# Fitting a Nanobody to a Surface of Helices, Methionines and Charges

How does a binder cover greasy side chains without stranding the charged groups beside them? This site mixes methionines and isoleucines with acidic, basic and amide groups, spread over helices, a strand and a loop. It belongs to a regulator of ribonuclease activity B domain-containing protein from Gammaproteobacteria, and our binder is a 117-residue nanobody.

Target: MTLPNDENGSVLAEMQAAGIDLSQPIIVEFFQLFEQQENANALAQHLTDSEMDVKVNVHPDQTPNVWDVDCQIEMIPSYDNIIAMEETFEQLARKFDGYNDGWGVHYA

Starting binder: QVQLQESGGGLVQPGGSLRLSCAASGSISRIDAVGWYRQAPGKQREPVAISVSEDVLLYAEPVKGRFTISRDNAQNKVYLQMNSLKPEDTAVYYCWLLNLRDGDESWGQGTQVTVSS

A model of the two together, with the target as the first chain:
């Protein structure tokens, strides 16, 4: 199936062109931004308290008064999986007044 | 709004197995997140297993390797296979669906699982 011609599809096409096998699990990182540190910590604690297969890190952003929550998941990075996971984190972040800031990958 | 109905709970000895089933009243989209939460007496409800897609499956550490979530979107069902059950798994188990377009959550009524020596 050809990749959609949007931002996520373009990133996946670049990964394919770089030789990454999109049919295998890789570490994908999803980024959430918060304008209150306590809300970032609340999302991170929610995910950590559940002990789910998500590695979570909270840190200040370069922009003053902004905090990042970085969520790492080992997953097959199909377009549909990326969309579903990104939207899931967006809905979770909204419950703590945060918002989605995209995703990236860690190359092995 | 989707209605969810769990079944398959019961009383079982440690080391035993149960299979929970959840029937949805409407279509489960392939992109909806579905899963199982549990609540033990005196504790907060916690996620147990979540299927973000058919091949992105997340498990709580205490159940990893023992529980398996699966979904059958064609039949609008979600399952939880629970093996090697321990007393600490005793809880009410709730089926859960997150509609990713609007963030609406749907919850089942819960099914009791009791693991007793």
């Amino acid at each position: 199936m050809t990749l959609p011609n949007d931002e996520n599809g373009s990133v996946l096409a670049e990964m394919q062109a770089a030789g990454i096998d999109l049919s295998q699990p890789i570490i994908v990182e999803f980024f959430q931004l918060f304008e209150q540190q306590e809300n970032a910590n609340a999302l991170a604690q929610h995910l950590t308290d559940s002990e789910m297969d998500v590695k979570v890190n909270v840190h200040p952003d370069q922009t003053p008064n902004v905090w990042d929550v970085d969520c790492q998941i080992e997953m097959i990075p199909s377009y549909d999986n990326i969309i579903a996971m990104e939207e899931t984190f967006e809905q979770l972040a909204r419950k703590f007044d945060g918002y989605n800031d995209g995703w990236g990958v860690h190359y092995a | 709004q989707v209605q969810l109905q769990e079944s398959g709970g019961g009383l079982v000895q440690p080391g035993g197995s149960l299979r929970l089933s959840c029937a949805a009243s409407g279509s489960i989209s392939r992109i909806d997140a579905v899963g199982w939460y549990r609540q033990a007496p005196g504790k907060q409800r916690e996620p147990v297993a979540i299927s973000v897609s058919e091949d992105v499956l997340l498990y709580a550490e205490p159940v990893k390797g023992r529980f398996t979530i699966s979904r059958d979107n064609a039949q609008n069902k979600v399952y939880l296979q629970m093996n090697s059950l321990k007393p600490e798994d005793t809880a009410v188990y709730y089926c859960w669906l997150l509609n990713l377009r609007d963030g609406d959550e749907s919850w089942g009524q819960g099914t009791q699982v009791t693991v007793s020596s």

Numbering runs sequentially along each chain, rather than by an antibody scheme. Every structure and every change in binding here is computed, not measured.

At the start, the binder's CDR2 lies against target Met52, Met75, Asn81 and Met85, while CDR1 and CDR3 reach the helix running from target Asp80. Each trial makes substitutions in the parent sequence, meaning the best binder so far.

## Trial 1

Q: Binder Val52 rests on target Ala84 and Met85, and binder Leu100 on target Ala84, Glu87 and Thr88. Suppose V52P and L100N are introduced. What happens to binding?

A: It is predicted to improve, and both carry forward. Pro52 keeps target Met85, Asn100 only grazes the helix, and binder Arg30, Ile31 and Leu98 gain packing. The loops may settle better, though neither substitution can claim the credit alone.

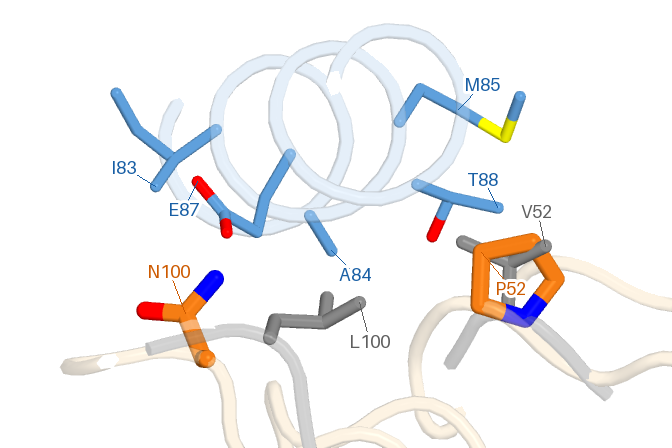
V52P and L100N beside target Ala84, Met85, Glu87 and Thr88, with old side chains gray, new ones orange and target residues blue. Each close-up shows one of several predicted models, with close polar atoms joined by dashes; the description keeps to bonds found in a majority of the models.

## Trial 2

Q: Binder Pro52 touches target Met85, Tyr59 makes a backbone hydrogen bond with target Asp53, and Leu98 meets target Glu87 and Gln91. Do P52R, Y59A and L98T strengthen or weaken the grip?

A: They greatly weaken the predicted grip. The binder docks differently, with Arg52 against target Leu33, Asp61, Asp68 and Asp101, while Ala59 and Thr98 find no lasting partner. Arginine plausibly prefers carboxylates to the nonpolar patch.

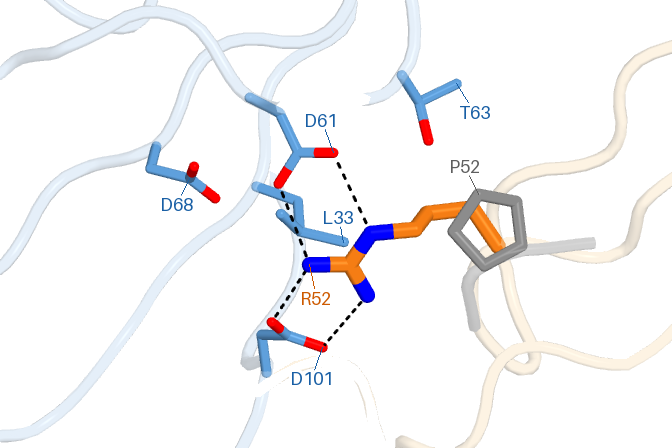
P52R near target Leu33, Asp61, Asp68 and Asp101, with the old binder laid onto the new pose.

## Trial 3

Q: Binder Asp55 brushes target Asn81, and Tyr59 pairs its backbone with target Asp53. Is D55T with Y59T a gain, a loss or neutral?

A: A large predicted loss, with no dependable docking. Threonine can make the same backbone bond, so that contact does not explain the result.

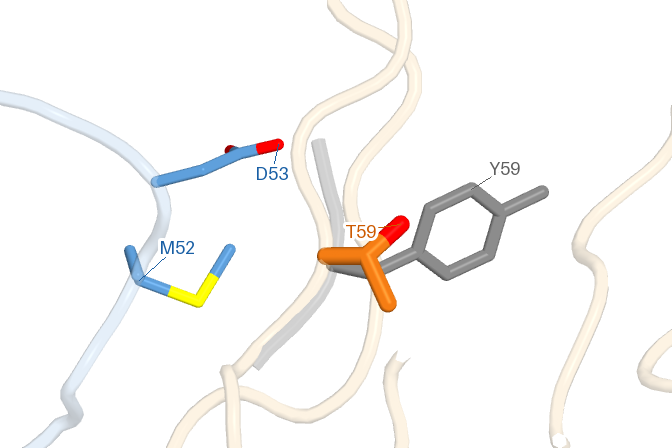
Y59T beside target Met52 and Asp53.

## Trial 4

Q: Binder Arg30 forms a salt bridge with target Asp80, Ala33 grazes target Thr88, and Ser53 hydrogen-bonds to target Asn81. Briefly: R30S, A33P and S53W, and binding?

A: Predicted binding is severely impaired, and the binder's placement becomes uncertain. Losing the charge pair or crowding target Asn81 with tryptophan could be responsible.

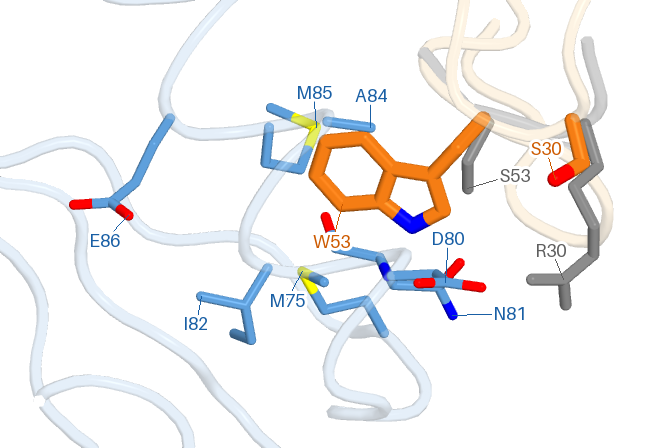
S53W and R30S near target Asp80 and Asn81, with the variant laid onto the parent's pose.

## Trial 5

Q: Binder Ala33 lightly touches target Thr88, as Asp55 does target Asn81 and Gly103 does target Glu87 and Gln91. Suppose we introduce A33P, D55E and G103R. What follows?

A: Binding is expected to improve, and all three join the parent sequence. Arg103 forms salt bridges with target Glu87 and Glu90, Glu55 hydrogen-bonds to target Asn81, and Pro33 skims target Ala84 and Thr88. The new charge pairing may outweigh repulsion from nearby target Arg94, but its contribution is not isolated.

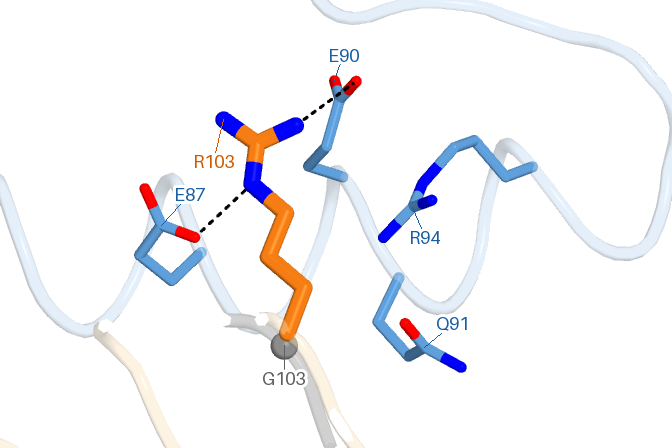
G103R among target Glu87, Glu90, Gln91 and Arg94.

## Trial 6

Q: Binder Ile31 leans on target Asp80, while Glu105 hydrogen-bonds to target Gln91 and pairs with target Lys95. Do I31L and E105T tighten or loosen the hold?

A: They loosen the modelled hold sharply. Leu31 still meets target Asp80, but Thr105 disengages. Binder Tyr37 gains a hydrogen bond to target His46, while Leu58 leaves target Met85. The likelier culprit is threonine, short and uncharged where glutamate reaches a lysine.

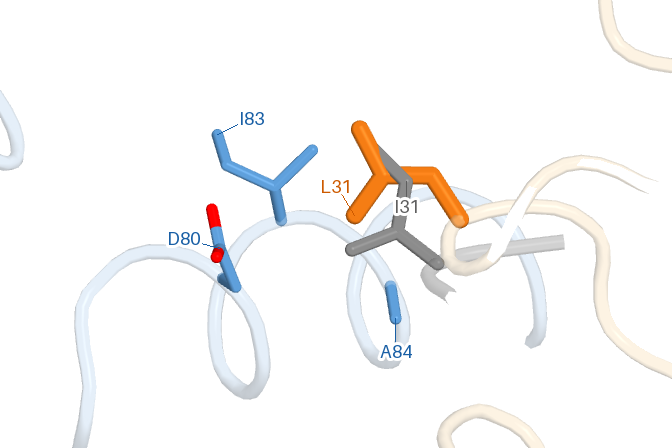
I31L beside target Asp80, Ile83 and Ala84.

## Trial 7

Q: Binder Arg30 pairs with target Asp80, and Pro52 now sits on target Ala84, Met85 and Thr88. How would you label R30S with P52R: gain, loss or neutral?

A: Loss, and a large one in the prediction. No convincing complex emerges. Removing a salt bridge and pushing a long cation into a mostly nonpolar patch may both hurt.

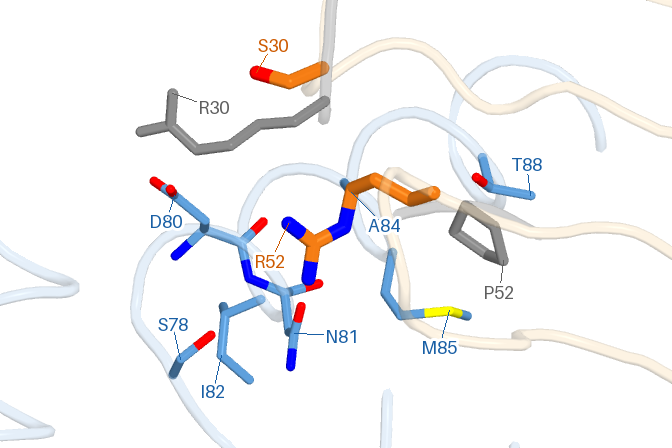
P52R and R30S near target Asp80, Ala84, Met85 and Thr88, with the variant placed on the parent's pose.

## Trial 8

Q: Binder Pro52 covers that same patch, Glu55 bonds to target Asn81, and Arg103 pairs with target Glu87 and Glu90. In brief, what do P52L, E55D and R103G do?

A: They badly impair computed binding, leaving the orientation unresolved. Glycine cannot keep the salt bridges, and leucine may crowd the helix.

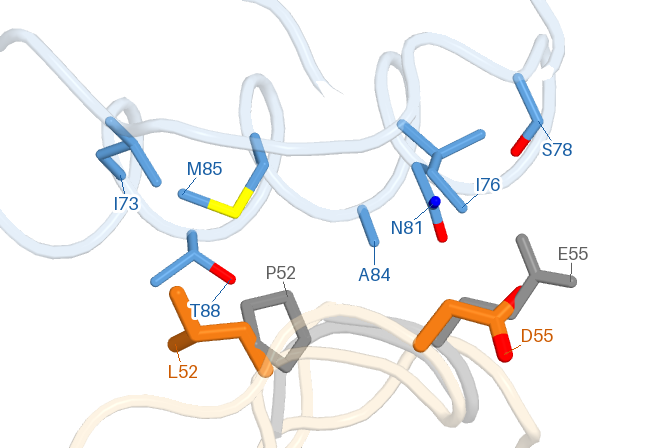
P52L and E55D near target Asn81, Ala84, Met85 and Thr88.

## Trial 9

Q: Binder Pro52 lies on the helix, Glu55 bonds to target Asn81, and Val56 nestles among target Met75, Asn81 and Met85. Imagine P52M, E55S and V56Y together. How does binding respond?

A: It is predicted to weaken greatly, with no trustworthy pose. Methionine and tyrosine probably demand more room than this part of the interface offers.

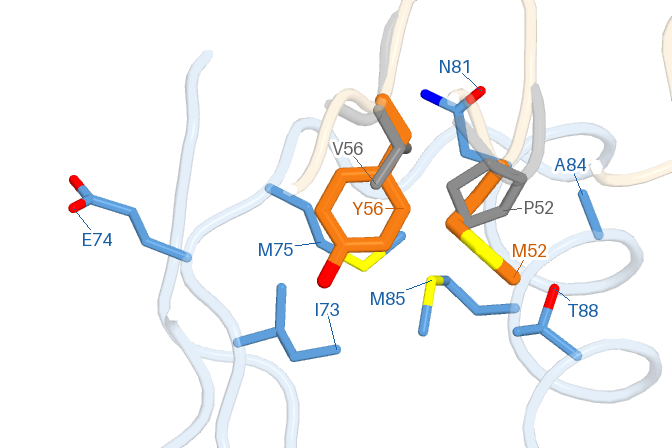
P52M and V56Y near target Met75, Asn81 and Met85, with the variant overlaid on the parent's pose.

## Trial 10

Q: Binder Ser53 bonds to target Asn81, Leu58 covers target Ile73 and Met85, and Glu105 engages target Gln91 and Lys95. Would you say S53N, L58D and E105A strengthen or weaken the grip?

A: The computed grip is far weaker, and the binder cannot be reliably placed. Burying aspartate against hydrocarbon is probably costly, and alanine offers target Lys95 no countercharge.

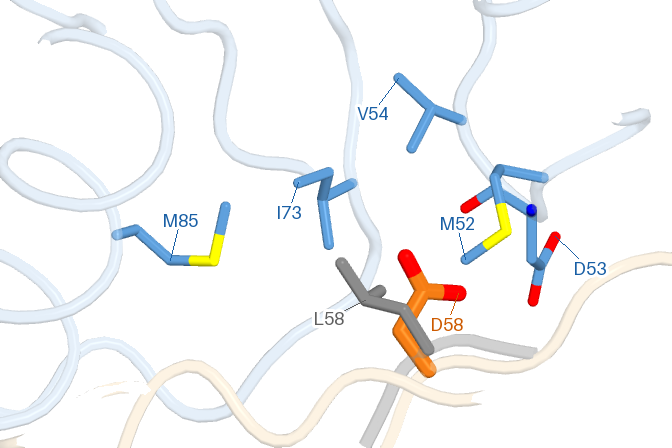
L58D near target Met52, Val54, Ile73 and Met85, with the variant laid onto the parent's pose.

## Trial 11

Q: Binder Pro52 and Val56 both contact target Met85 and its surroundings, and Tyr59 bonds to the backbone of target Asp53. Classify P52Q, V56P and Y59L: gain, loss or neutral?

A: A heavy predicted loss, without a credible docking. Glutamine brings polarity to a greasy spot, and proline at position 56 could distort CDR2.

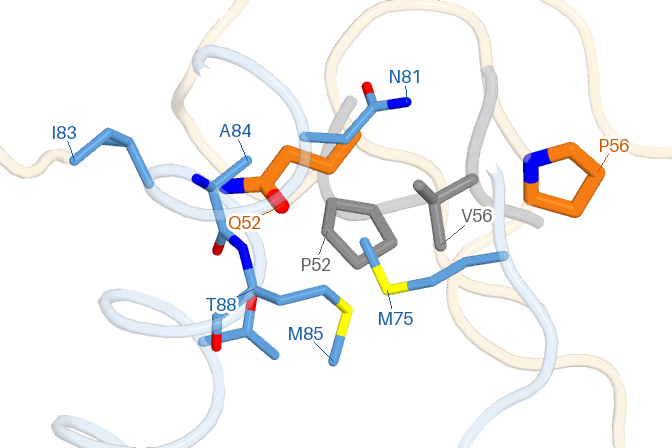
P52Q and V56P near target Met75, Asn81, Ala84 and Met85, with the variant placed on the parent's pose.

## Trial 12

Q: Binder Val56 touches target Met75, Asn81 and Met85. Briefly: V56L alone, and binding?

A: It impairs predicted binding. Leucine touches the same residues, so the contacts give no explanation. Compact, beta-branched valine may simply fit better.

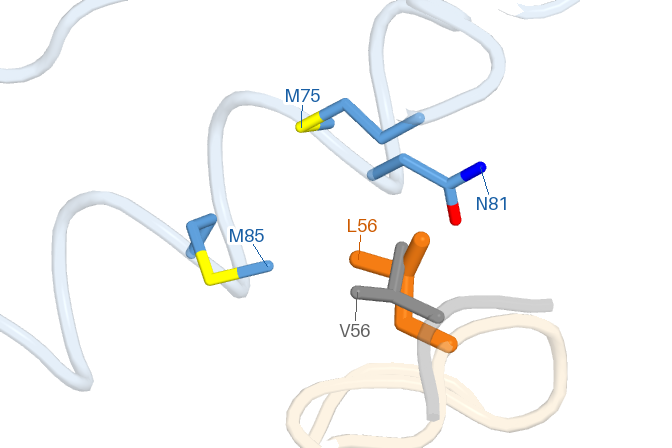
V56L against target Met75, Asn81 and Met85.

## Trial 13

Q: Binder Ser53 hydrogen-bonds to target Asn81. Suppose S53T is the only substitution. What happens?

A: Modelled binding improves, and Thr53 is carried forward. It keeps the hydrogen bond and also presses against target Asn81, although binder Pro52 loses target Thr88. The extra methyl group seems to add packing without sacrificing the hydroxyl.

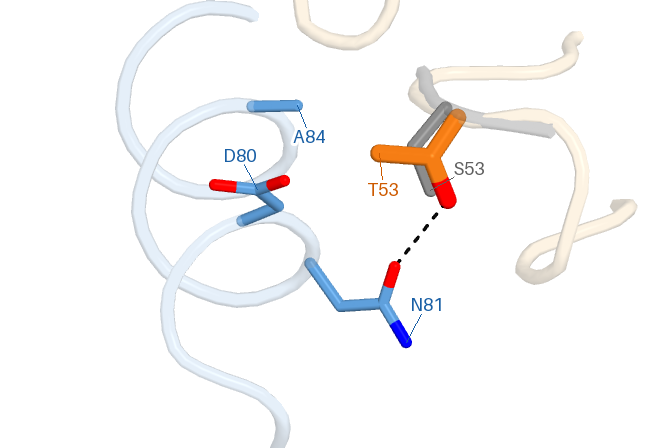
S53T beside target Asp80, Asn81 and Ala84.

## Trial 14

Q: Binder Pro33 rests on target Ala84, Pro52 on target Ala84 and Met85, and Leu98 on target Glu87 and Gln91. Do P33V, P52F and L98Y make the grip firmer or weaker?

A: Far weaker, by prediction, and no clear bound arrangement appears. Added bulk along the same helix may hold the surfaces apart.

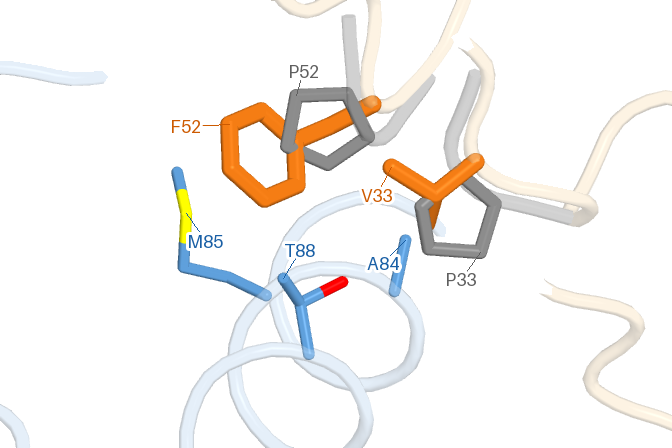
P52F and P33V near target Ala84, Met85 and Thr88.

## Trial 15

Q: Binder Glu55 hydrogen-bonds to target Asn81. Is E55D a gain, a loss or neutral?

A: Neutral in the prediction, so the parent sequence keeps glutamate. The shorter aspartate scarcely reaches target Asn81. That bond appears to be worth little, which points toward the other substitutions in trials 5 and 8.

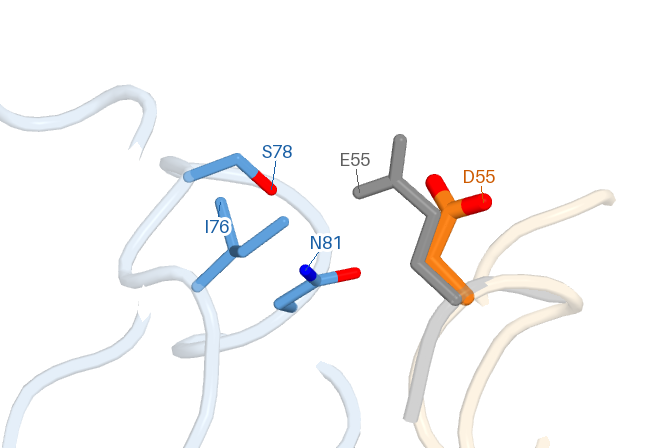
E55D near target Ile76, Ser78 and Asn81.

## Trial 16

Q: Binder Leu98 lies against target Glu87 and Gln91. In short, what does L98F do to binding?

A: Essentially no effect is predicted, and leucine stays. Phe98 keeps the same partners, and extra packing by binder Ile50, Val56 and Leu58 brings no net benefit. The position seems to tolerate different hydrophobic shapes.

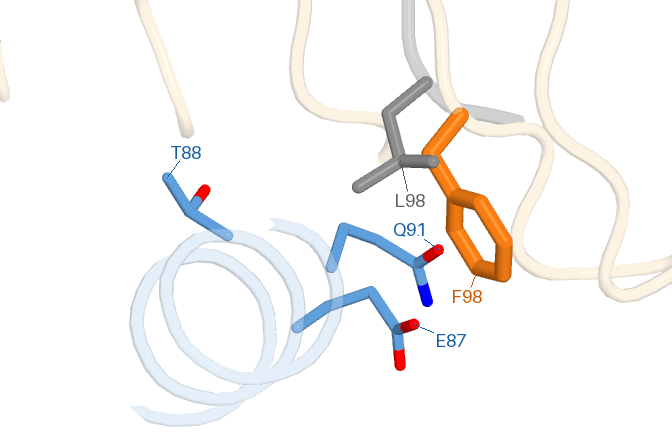
L98F beside target Glu87, Thr88 and Gln91.

## Trial 17

Q: Binder Pro52 contacts target Ala84 and Met85, Asn100 skims target Ile83 and Glu87, and Arg101 has no regular partner. Suppose P52Y, N100L and R101K go in. What then?

A: Binding is expected to weaken. Tyr52 meets target Met85 and Thr88, Leu100 meets target Glu87 and Gln91, and Lys101 stays free. Binder Arg103 loses its salt bridge to target Glu87, and binder Leu58 and Leu98 lose packing. A ring can apparently fit at position 52, though perhaps at the expense of other contacts.

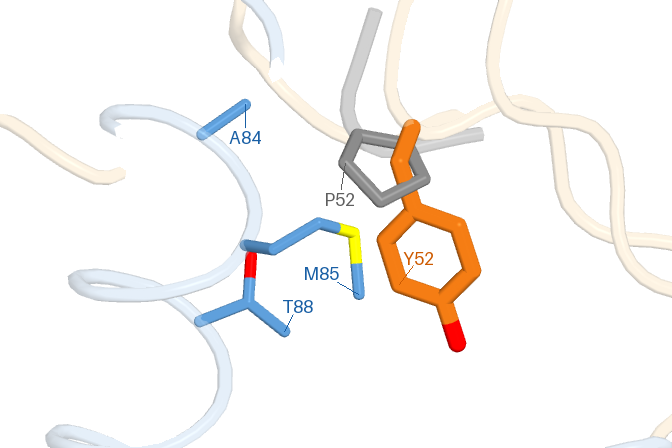
P52Y against target Ala84, Met85 and Thr88.

## Trial 18

Q: Binder Tyr59 holds target Asp53, backbone to backbone. Does Y59D by itself strengthen or weaken the grip?

A: It weakens the predicted grip drastically, leaving no reliable pose. Repulsion from the acidic target loop may contribute, but variants with alanine, threonine or leucine here also fare badly, albeit alongside other substitutions. Perhaps the tyrosine ring supports the backbone shape needed for pairing.

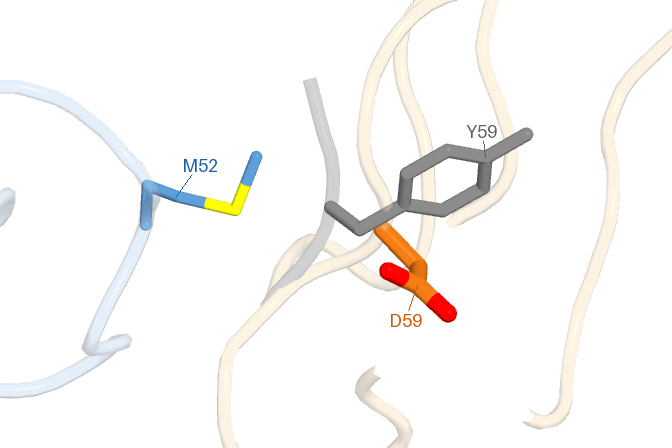
Y59D near target Met52, with the variant overlaid on the parent's pose.

## Trial 19

Q: Binder Glu55 bonds to target Asn81, Leu58 covers target Ile73 and Met85, and Leu98 meets target Glu87 and Gln91. Label E55Y, L58F and L98I: gain, loss or neutral?

A: A predicted gain, and all three are kept. Phe58 spans target Met52, Val54, Ile73 and Met85, Tyr55 only brushes target Asn81, and Ile98 retains leucine's partners. Binder Tyr37 and Pro47 also engage target His46. Fuller coverage of the hydrophobic patch by Phe58 is a plausible cause, though untested alone.

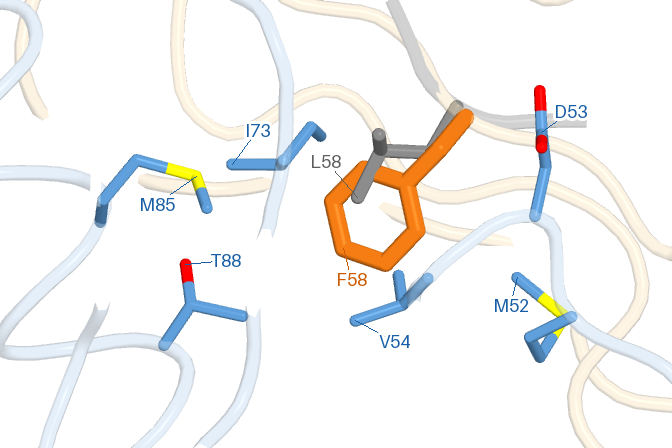
L58F among target Met52, Val54, Ile73 and Met85.

## What the target wants

The best design is that of trial 19, predicted to bind far better than the start. It carries A33P, V52P, S53T, D55Y, L58F, L98I, L100N and G103R.

Final binder: QVQLQESGGGLVQPGGSLRLSCAASGSISRIDPVGWYRQAPGKQREPVAISPTEYVLFYAEPVKGRFTISRDNAQNKVYLQMNSLKPEDTAVYYCWLINNRDRDESWGQGTQVTVSS

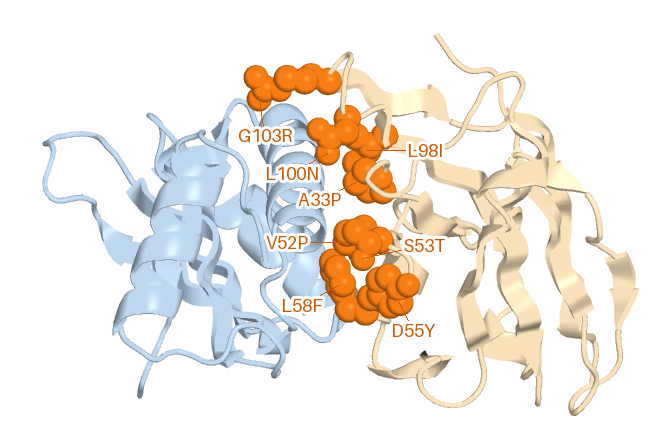
The final complex, with the target pale blue, the binder pale orange and side chains that differ from the start as orange spheres.

The predictions favor a closely fitted CDR2: compact Pro52 and Val56 against the target's methionines, aromatic Phe58 across the wider hydrophobic patch, and Thr53 offering both hydroxyl and methyl to target Asn81. They favor keeping binder Tyr59, whose backbone joins that of binder Glu61 in pairing with the target loop. Single substitutions support the choices at positions 53, 56 and 59, while the others rest on grouped changes.

Around this center, the favored design matches charges: binder Arg30 with target Asp80, Lys64 with target Asp53, Arg103 with target Glu87 and Glu90, and Glu105 with target Lys95. Binder position 55 looks permissive, and position 98 accepts several hydrophobic side chains.

The predictions argue against enlarging binder residues 52 or 56, placing charge against the hydrophobic patch, replacing Tyr59, or stripping away the outer salt bridges.